Engineer: The target is a thioesterase domain-containing protein: MSQPEHLRSDYRHFQPITTRWHDNDIYGHVNNVVYYGYFDSAVNAYLIERGGLDIHEGGVVGFVVSSSCDYFASIAFPDRIEVGLRVGKLGNSSVQYELAIFKQGEDEACAAGRFVHVFVDRESNRPVPIPEALRAALAELVVAG

The starting minibinder is: DPIMRLSEKEFEKLRKKAEPHAKIDDNVTVYKFKDPKGENMYLFEVGGGSYSITSEEVYKLLFNLN

The two are predicted to dock like this:
């Protein structure tokens, strides 16, 4: 087993996620596809609540251009989980999120993921600089290199 | 999801037959190649080891890049 790289203490923000009965597959564990939904919810909740993203009237949207997940331990409804969030790279128009899933009371991640957003103008779909409020919120999550 | 993850090894194989298409910023570069049927496919390279691929149809819906 390689060294642990995804401890709870390594993450900057935590989003509680409610698992659902139908998240379980027929073997009684959360289906891998559902993990991406948990990550997506955590990222967008942060952008809306802390970054001021206006999903209805705003002129800028983030598109996911890359995503991945590594699975270390299974989770299942009704486990209580949180998504830990940090920012690995903060570019002019792009951001790489680093995410992990933790069961309540556990310090080692069950899964770790990466999402990459490119922010674009909603009307033109051209990449744009990350708006100031969103950048400030994301900068709070940047991990020291 | 219309954009699919690639391993580094998968990306490197496709990158050898792709051409640069766009540089979105310091972190994200886009490459283009043709699949065996002659259709354009698009690769995303993100510094930090994230790689993905999508079809031309999806790429055009998401981005207005020449």

Analyst: Every structure and outcome here comes from computational prediction, not from measurement.

Engineer: The binder's Leu62, in its second helix, rests against target Phe63. Would you expect Leu62→Met to loosen the binder's hold?

Analyst: No, it is predicted to tighten it, so this candidate becomes the parent sequence. Met62 still meets target Phe63 and adds a backbone hydrogen bond to target Asn125. Its flexible, unbranched side chain may let the helix end settle more comfortably.

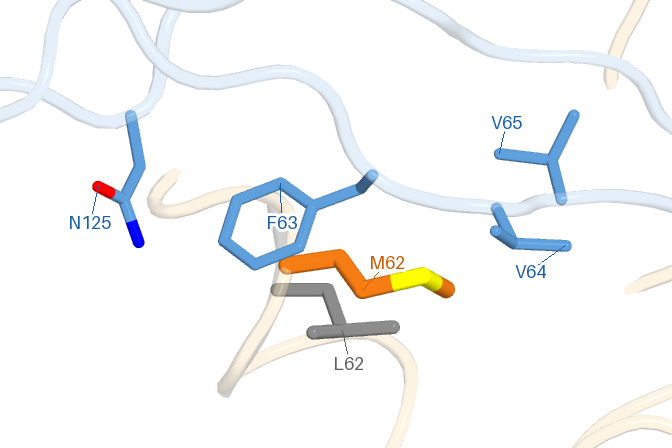
Leu62→Met near target Phe63, Val64, Val65 and Asn125, with the old side chain gray, the new one orange and target residues blue. These views use one predicted model apiece and draw its polar contacts as dashes; the discussion ignores those that don't recur across predictions.

Engineer: The binder's own Phe63, in a loop, nestles among target Val65, Val118, Val120 and Pro127. Does Phe63→Tyr compromise binding relative to the parent sequence?

Analyst: Yes, predicted binding suffers severely, so phenylalanine stays. No reliable bound arrangement emerges. Plausibly, this nonpolar patch has neither room nor a partner for tyrosine's hydroxyl.

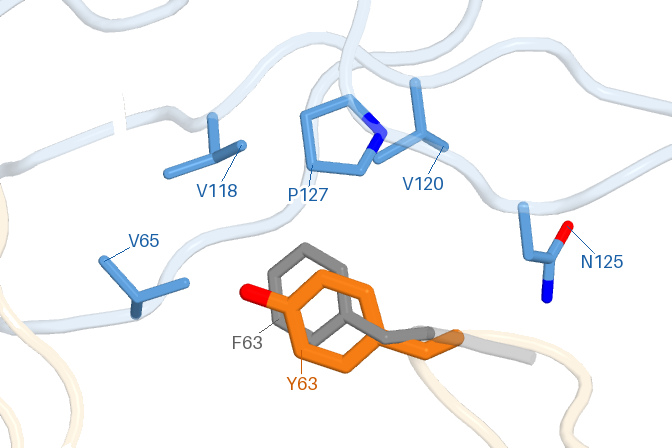
Phe63→Tyr overlaid on the parent's pose, near target Val65, Val118, Val120 and Pro127.

Engineer: Binder Ile3, in a loop, and Phe44, in the third strand, both contact target Val65, while binder Tyr51 grazes target Ser66. Does Ile3→Glu + Phe44→Gln + Tyr51→Leu represent an improvement?

Analyst: No, a large predicted regression, and it is dropped. The binder cannot be placed with confidence. Putting polar groups around target Val65 probably spoils its hydrophobic cover, though no substitution can be blamed individually.

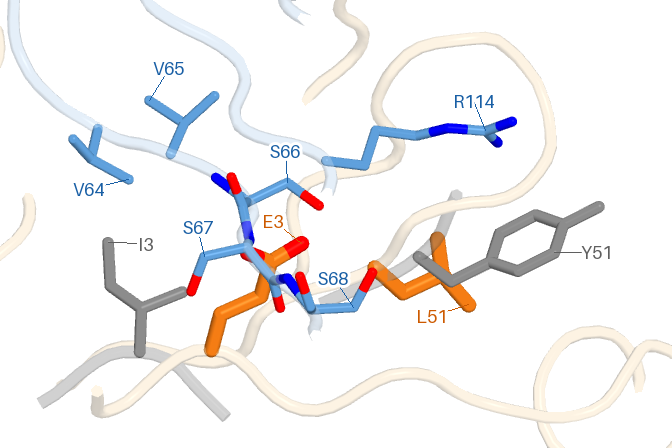
Ile3→Glu and Tyr51→Leu overlaid on the parent's pose, near target Val65, Ser66 and Arg114.

Engineer: Binder Gly47, in a loop, brushes target Lys89 and Gln96, binder Tyr51 skims target Ser66, and binder Leu61's backbone hydrogen-bonds to target Asn125. What consequence does Gly47→Asp + Tyr51→Phe + Leu61→Met have?

Analyst: Modelled binding becomes weaker, so the parent sequence stands. Asp47 gains a salt bridge to target Lys89 and a backbone hydrogen bond to target Gln96, while Phe51 and Met61 keep the old contacts. Binder Asp25 now leans against target Gly91 and Asn92, but binder Val28 loses target Val118. That lost packing may outweigh the new charge pair.

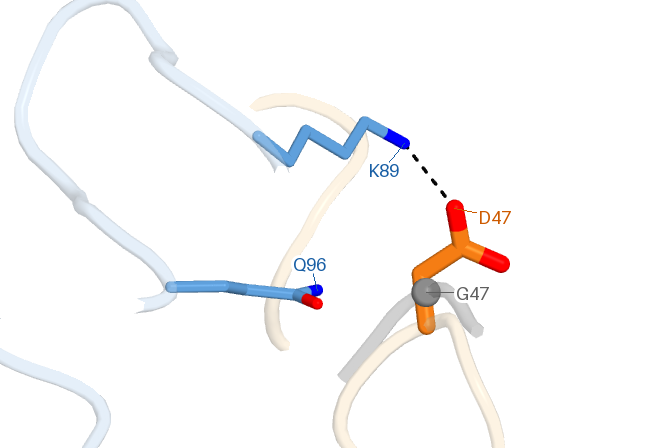
Gly47→Asp beside target Lys89 and Gln96.

Engineer: Binder Phe63 covers the target's valine patch and Pro127. Would you expect Phe63→Ser to loosen the hold?

Analyst: Yes, the predicted hold loosens drastically, and the candidate is discarded. There is no trustworthy pose to inspect, but small, polar serine presumably cannot cover the hydrophobic surface that the ring buries.

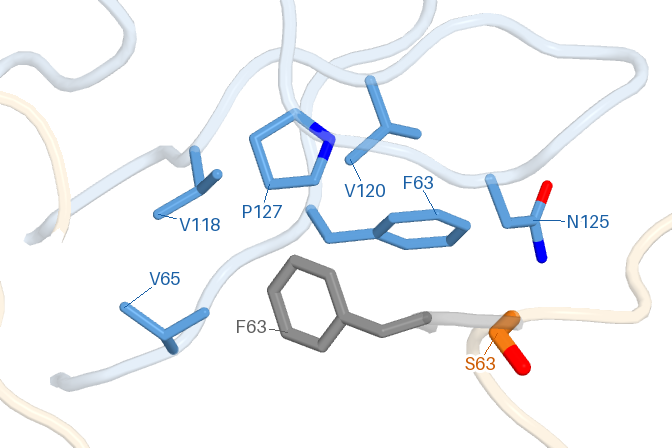
Phe63→Ser overlaid on the parent's pose, near target Val65, Val118, Val120 and Pro127.

Engineer: Binder Ser50, in the fourth strand, hydrogen-bonds to target Arg114. Does Ser50→Glu compromise binding?

Analyst: No, it's a predicted improvement, and it joins Met62 in the parent sequence. Glu50 lies along target Arg114 and forms a salt bridge with it, while binder Asp25 gains contact with target Asn92. Glutamate's reach and negative charge likely suit the positive arginine better than a short hydroxyl does.

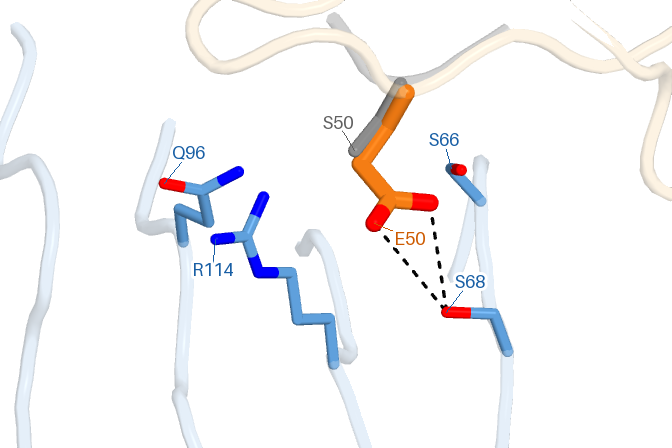
Ser50→Glu near target Ser66, Ser68, Gln96 and Arg114.

Engineer: Binder Phe44 sits against target Val65. Does the Phe44→Trp candidate improve binding?

Analyst: No, it's a major computed regression, so Phe44 remains. Trp44 still reaches target Val65, and binder Val46 picks up target Ser66. However, the hydrogen bonds from binder Ser52 to target Val65 and from binder Leu61 to target Asn125 disappear, as does binder Asp25's packing against target Asn92. The larger ring seems to push the surrounding interface out of alignment.

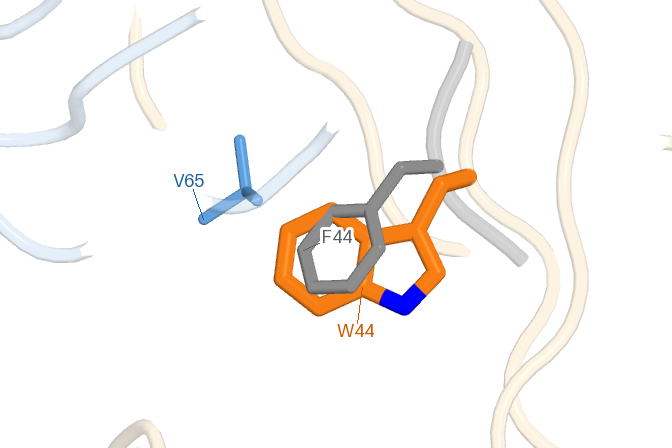
Phe44→Trp beside target Val65.

Engineer: Binder Asp25, in the first strand, hydrogen-bonds to the backbone of target Asn92, Ser93 and Ser94, and to that last serine's side chain. Binder Phe44 and Val46 touch target Val65 and Val116, respectively. What does Asp25→Tyr + Phe44→Arg + Val46→Ile do to binding?

Analyst: It becomes far weaker in the prediction, and nothing is kept. No dependable complex emerges. Tyrosine probably cannot reproduce aspartate's hydrogen-bond network, and arginine brings charge to a nonpolar contact, but the effects cannot be separated.

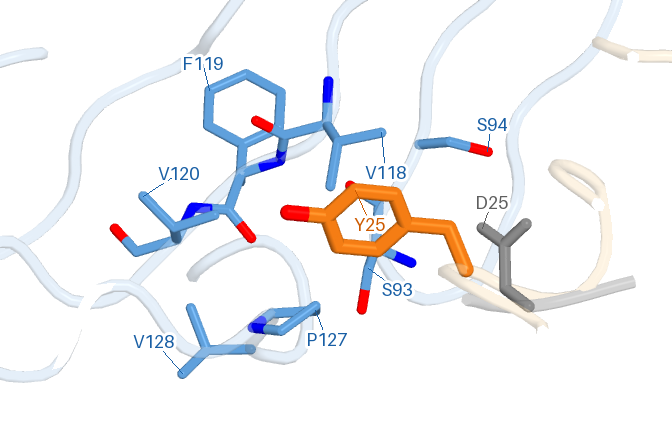
Asp25→Tyr overlaid on the parent's pose, near target Ser93, Ser94 and Val118.

Engineer: Binder Asp25 grips that same stretch, loop residue Asn27 touches target Lys89 and hydrogen-bonds to target Ser94, and binder Phe63 occupies the valine patch. Would you expect Asp25→Asn + Asn27→Glu + Phe63→Trp to loosen the hold?

Analyst: Yes, it is expected to loosen greatly, and the parent sequence is retained. The binder's placement is too uncertain to assign contacts. Moving the negative charge could upset the polar network, and tryptophan could crowd the patch. Either or both may contribute.

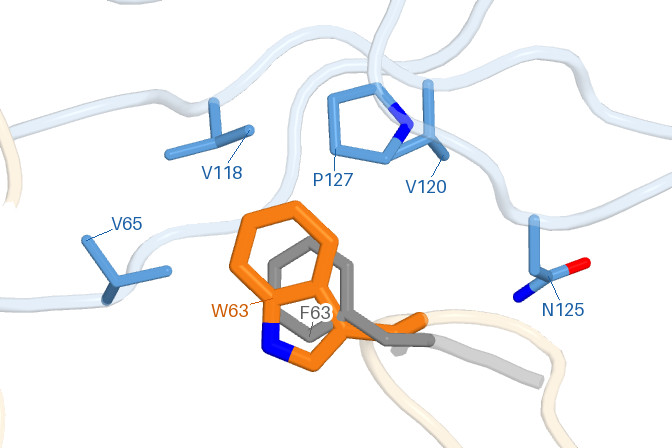
Phe63→Trp overlaid on the parent's pose, near target Val65, Val118, Val120 and Pro127.

Engineer: Binder Arg5, in a loop, lies against target Ser68. Binder Lys34, in the second strand, has no lasting target contact, and binder Gly47's backbone now hydrogen-bonds to target Gln96. Does Arg5→Gln + Lys34→Ile + Gly47→Ser compromise binding?

Analyst: No, predicted binding improves, and all three enter the parent sequence. Gln5 touches target Ser67 and Ser68 and hydrogen-bonds to target Ser66 and the Ser67 backbone. Ser47 keeps the backbone bond and adds hydrogen bonds to target Lys89 and Gln96, while Ile34 stays off the interface. Binder Val46 gains target Gln96, and binder Asp25 loses its packing against target Asn92. The added polar bonds may explain the gain, but no substitution is isolated.

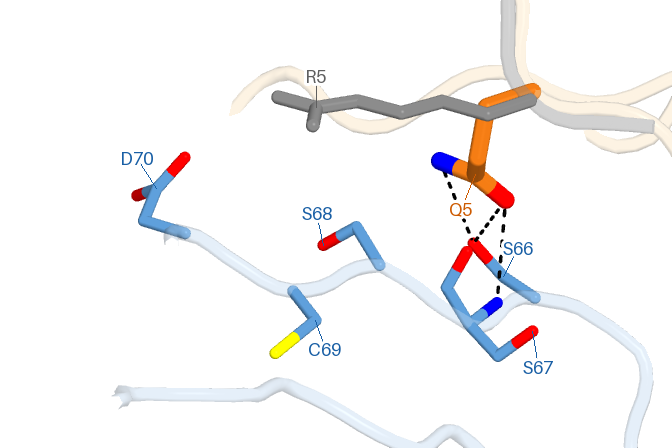
Arg5→Gln near target Ser66, Ser67 and Ser68.

Engineer: Binder Ile3 leans on target Val65. Does Ile3→Val represent an improvement?

Analyst: No, computed binding is neither noticeably better nor worse, so it isn't adopted. Val3 keeps the contact, suggesting that a smaller hydrophobic group suffices. Binder Gln5 loses its links to target Ser66 and Ser67, so those may contribute little.

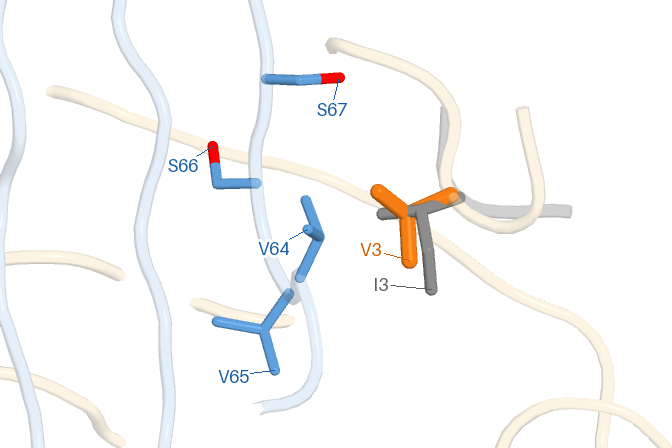
Ile3→Val near target Val64, Val65, Ser66 and Ser67.

Engineer: Binder Ser52, in the fourth strand, hydrogen-bonds to the backbone of target Val65. What consequence does Ser52→Arg have?

Analyst: Predicted binding becomes much weaker, so serine stays. Arg52 instead lies against target Ser66, hydrogen-bonding to it and to the Ser67 backbone. Binder Gln5 loses its links to both, and binder Val46 gains contact with target Ser66. A short hydroxyl probably fits against the target strand where a long, charged chain cannot.

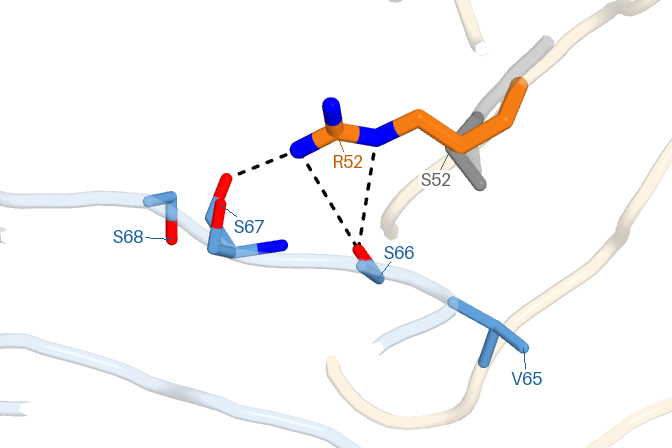
Ser52→Arg near target Val65, Ser66, Ser67 and Ser68.

Engineer: Binder Pro2, in the opening loop, makes no persistent target contact. Would you expect Pro2→Leu to loosen the hold?

Analyst: No, the modelled hold is essentially unchanged, and proline stays. Leucine doesn't engage the target either, which likely explains the indifference.

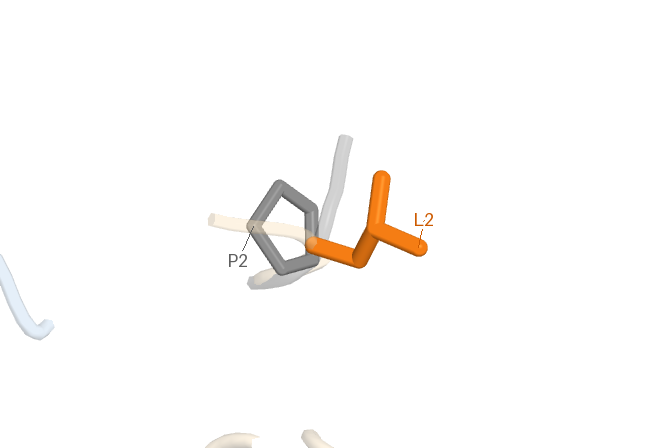
Pro2→Leu, with no target residue close enough to draw.

Engineer: Binder Ile3 contacts target Val65, while binder Pro36, in a loop, and Tyr59, in the second helix, have no stable target partners. Does Ile3→Val + Pro36→Glu + Tyr59→Phe compromise binding?

Analyst: No, it's a computed improvement and becomes the parent sequence. Val3 still meets target Val65, Glu36 and Phe59 remain off the interface, and binder Gln5 loses its links to target Ser66 and Ser67. The contacts don't explain the gain. Since Ile3→Val alone is neutral, the other substitutions or the combination presumably matter.

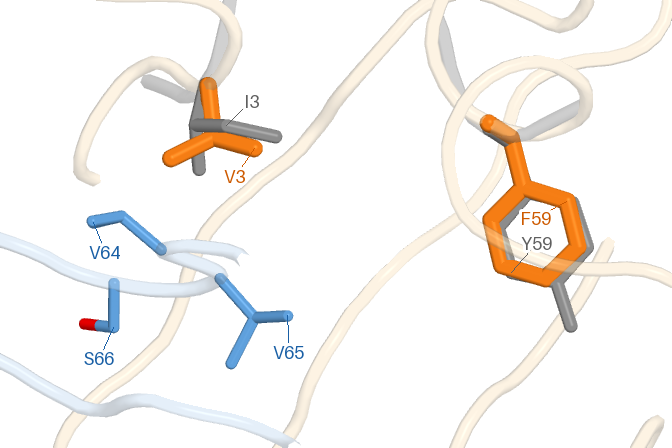
Ile3→Val and Tyr59→Phe, with target Val64, Val65 and Ser66.

Engineer: Binder Leu61, in the second helix, hydrogen-bonds through its backbone to target Asn125. Is Leu61→Met alone an improvement?

Analyst: No, predicted binding is about the same, so leucine remains. Met61 keeps the bond, which needs no particular side chain. This hints that the earlier loss with Gly47→Asp + Tyr51→Phe + Leu61→Met involves the other substitutions, although the parent sequence differs.

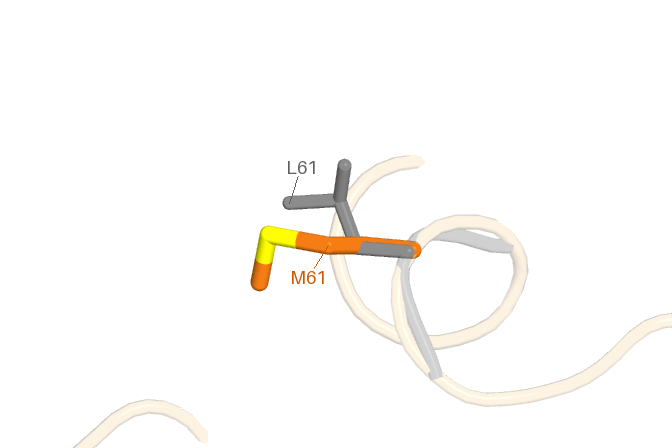
Leu61→Met, with no target residue near enough to show.

Engineer: Binder Ile53, in the fourth strand, has no regular contact with the target. What consequence does Ile53→Val have?

Analyst: Essentially none for modelled binding, and it isn't carried forward. Val53 also stays clear of the target. Binder Gln5 regains hydrogen bonds to target Ser66 and the Ser67 backbone, again suggesting that these count for little.

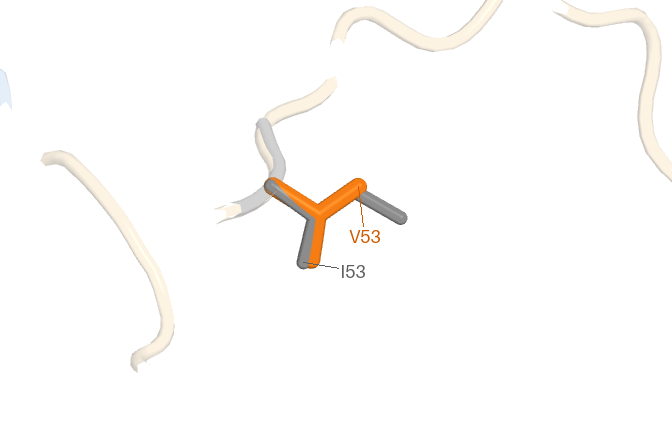
Ile53→Val, with no target residue within drawing range.

Engineer: Binder Val28, in the second strand, presses against target Val118. Would you expect Val28→Ile to loosen the hold?

Analyst: Yes, the predicted hold loosens, so valine stays. Ile28 only grazes target Val65, Ser94, Val116 and Val118, and binder Ser47 loses its hydrogen bonds to target Lys89 and Gln96. New contacts appear, from binder Asp1 to target Tyr36 and from binder Asp25 to target Asn92 and Ser93, but apparently don't compensate. Even one extra carbon may shift a snug interface.

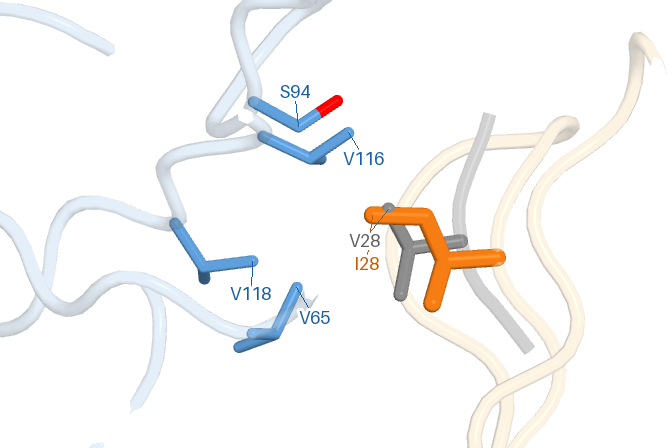
Val28→Ile near target Val65, Ser94, Val116 and Val118.

Engineer: Which design comes out best overall?

Analyst: The one carrying Ile3→Val + Arg5→Gln + Lys34→Ile + Pro36→Glu + Gly47→Ser + Ser50→Glu + Tyr59→Phe + Leu62→Met. Its interface is confidently modelled, and it is predicted to bind far better than the starting design: DPVMQLSEKEFEKLRKKAEPHAKIDDNVTVYKFIDEKGENMYLFEVSGGEYSITSEEVFKLMFNLN

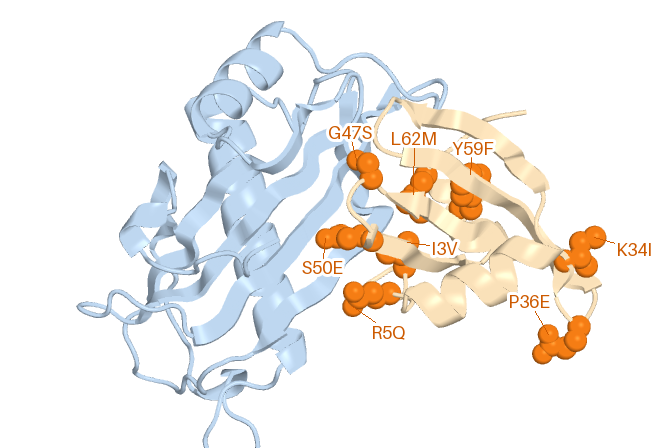
The whole final complex, with the target pale blue, the binder pale orange and side chains that differ from the start as orange spheres.

Engineer: What does this target want from a binder?

Analyst: The predictions favor closely fitted hydrophobic cover over the target's strands. Binder Phe63 spans target Val65, Val118, Val120 and Pro127, supported by binder Phe44, Val28, Ile24 and Leu65. Binder Val46 covers target Val116, methionine at binder position 62 suits target Phe63, and either valine or isoleucine serves at position 3.

Around that core, they favor matched polar groups: binder Asp25 against target Asn92 through Ser94, small Ser52 at the target's Val65 backbone, and acidic Glu50 opposite target Arg114. Binder Ser47 may help by engaging target Lys89 and Gln96, while the backbone of binder residues 61, 62 and 64 holds target Asn125.

They disfavor extra bulk at binder positions 28, 44 and 52, tyrosine or serine at 63, and combinations that replace Asp25 or make position 44 polar. An added hydrogen bond or salt bridge is no guarantee of better predicted binding, especially when existing packing is lost.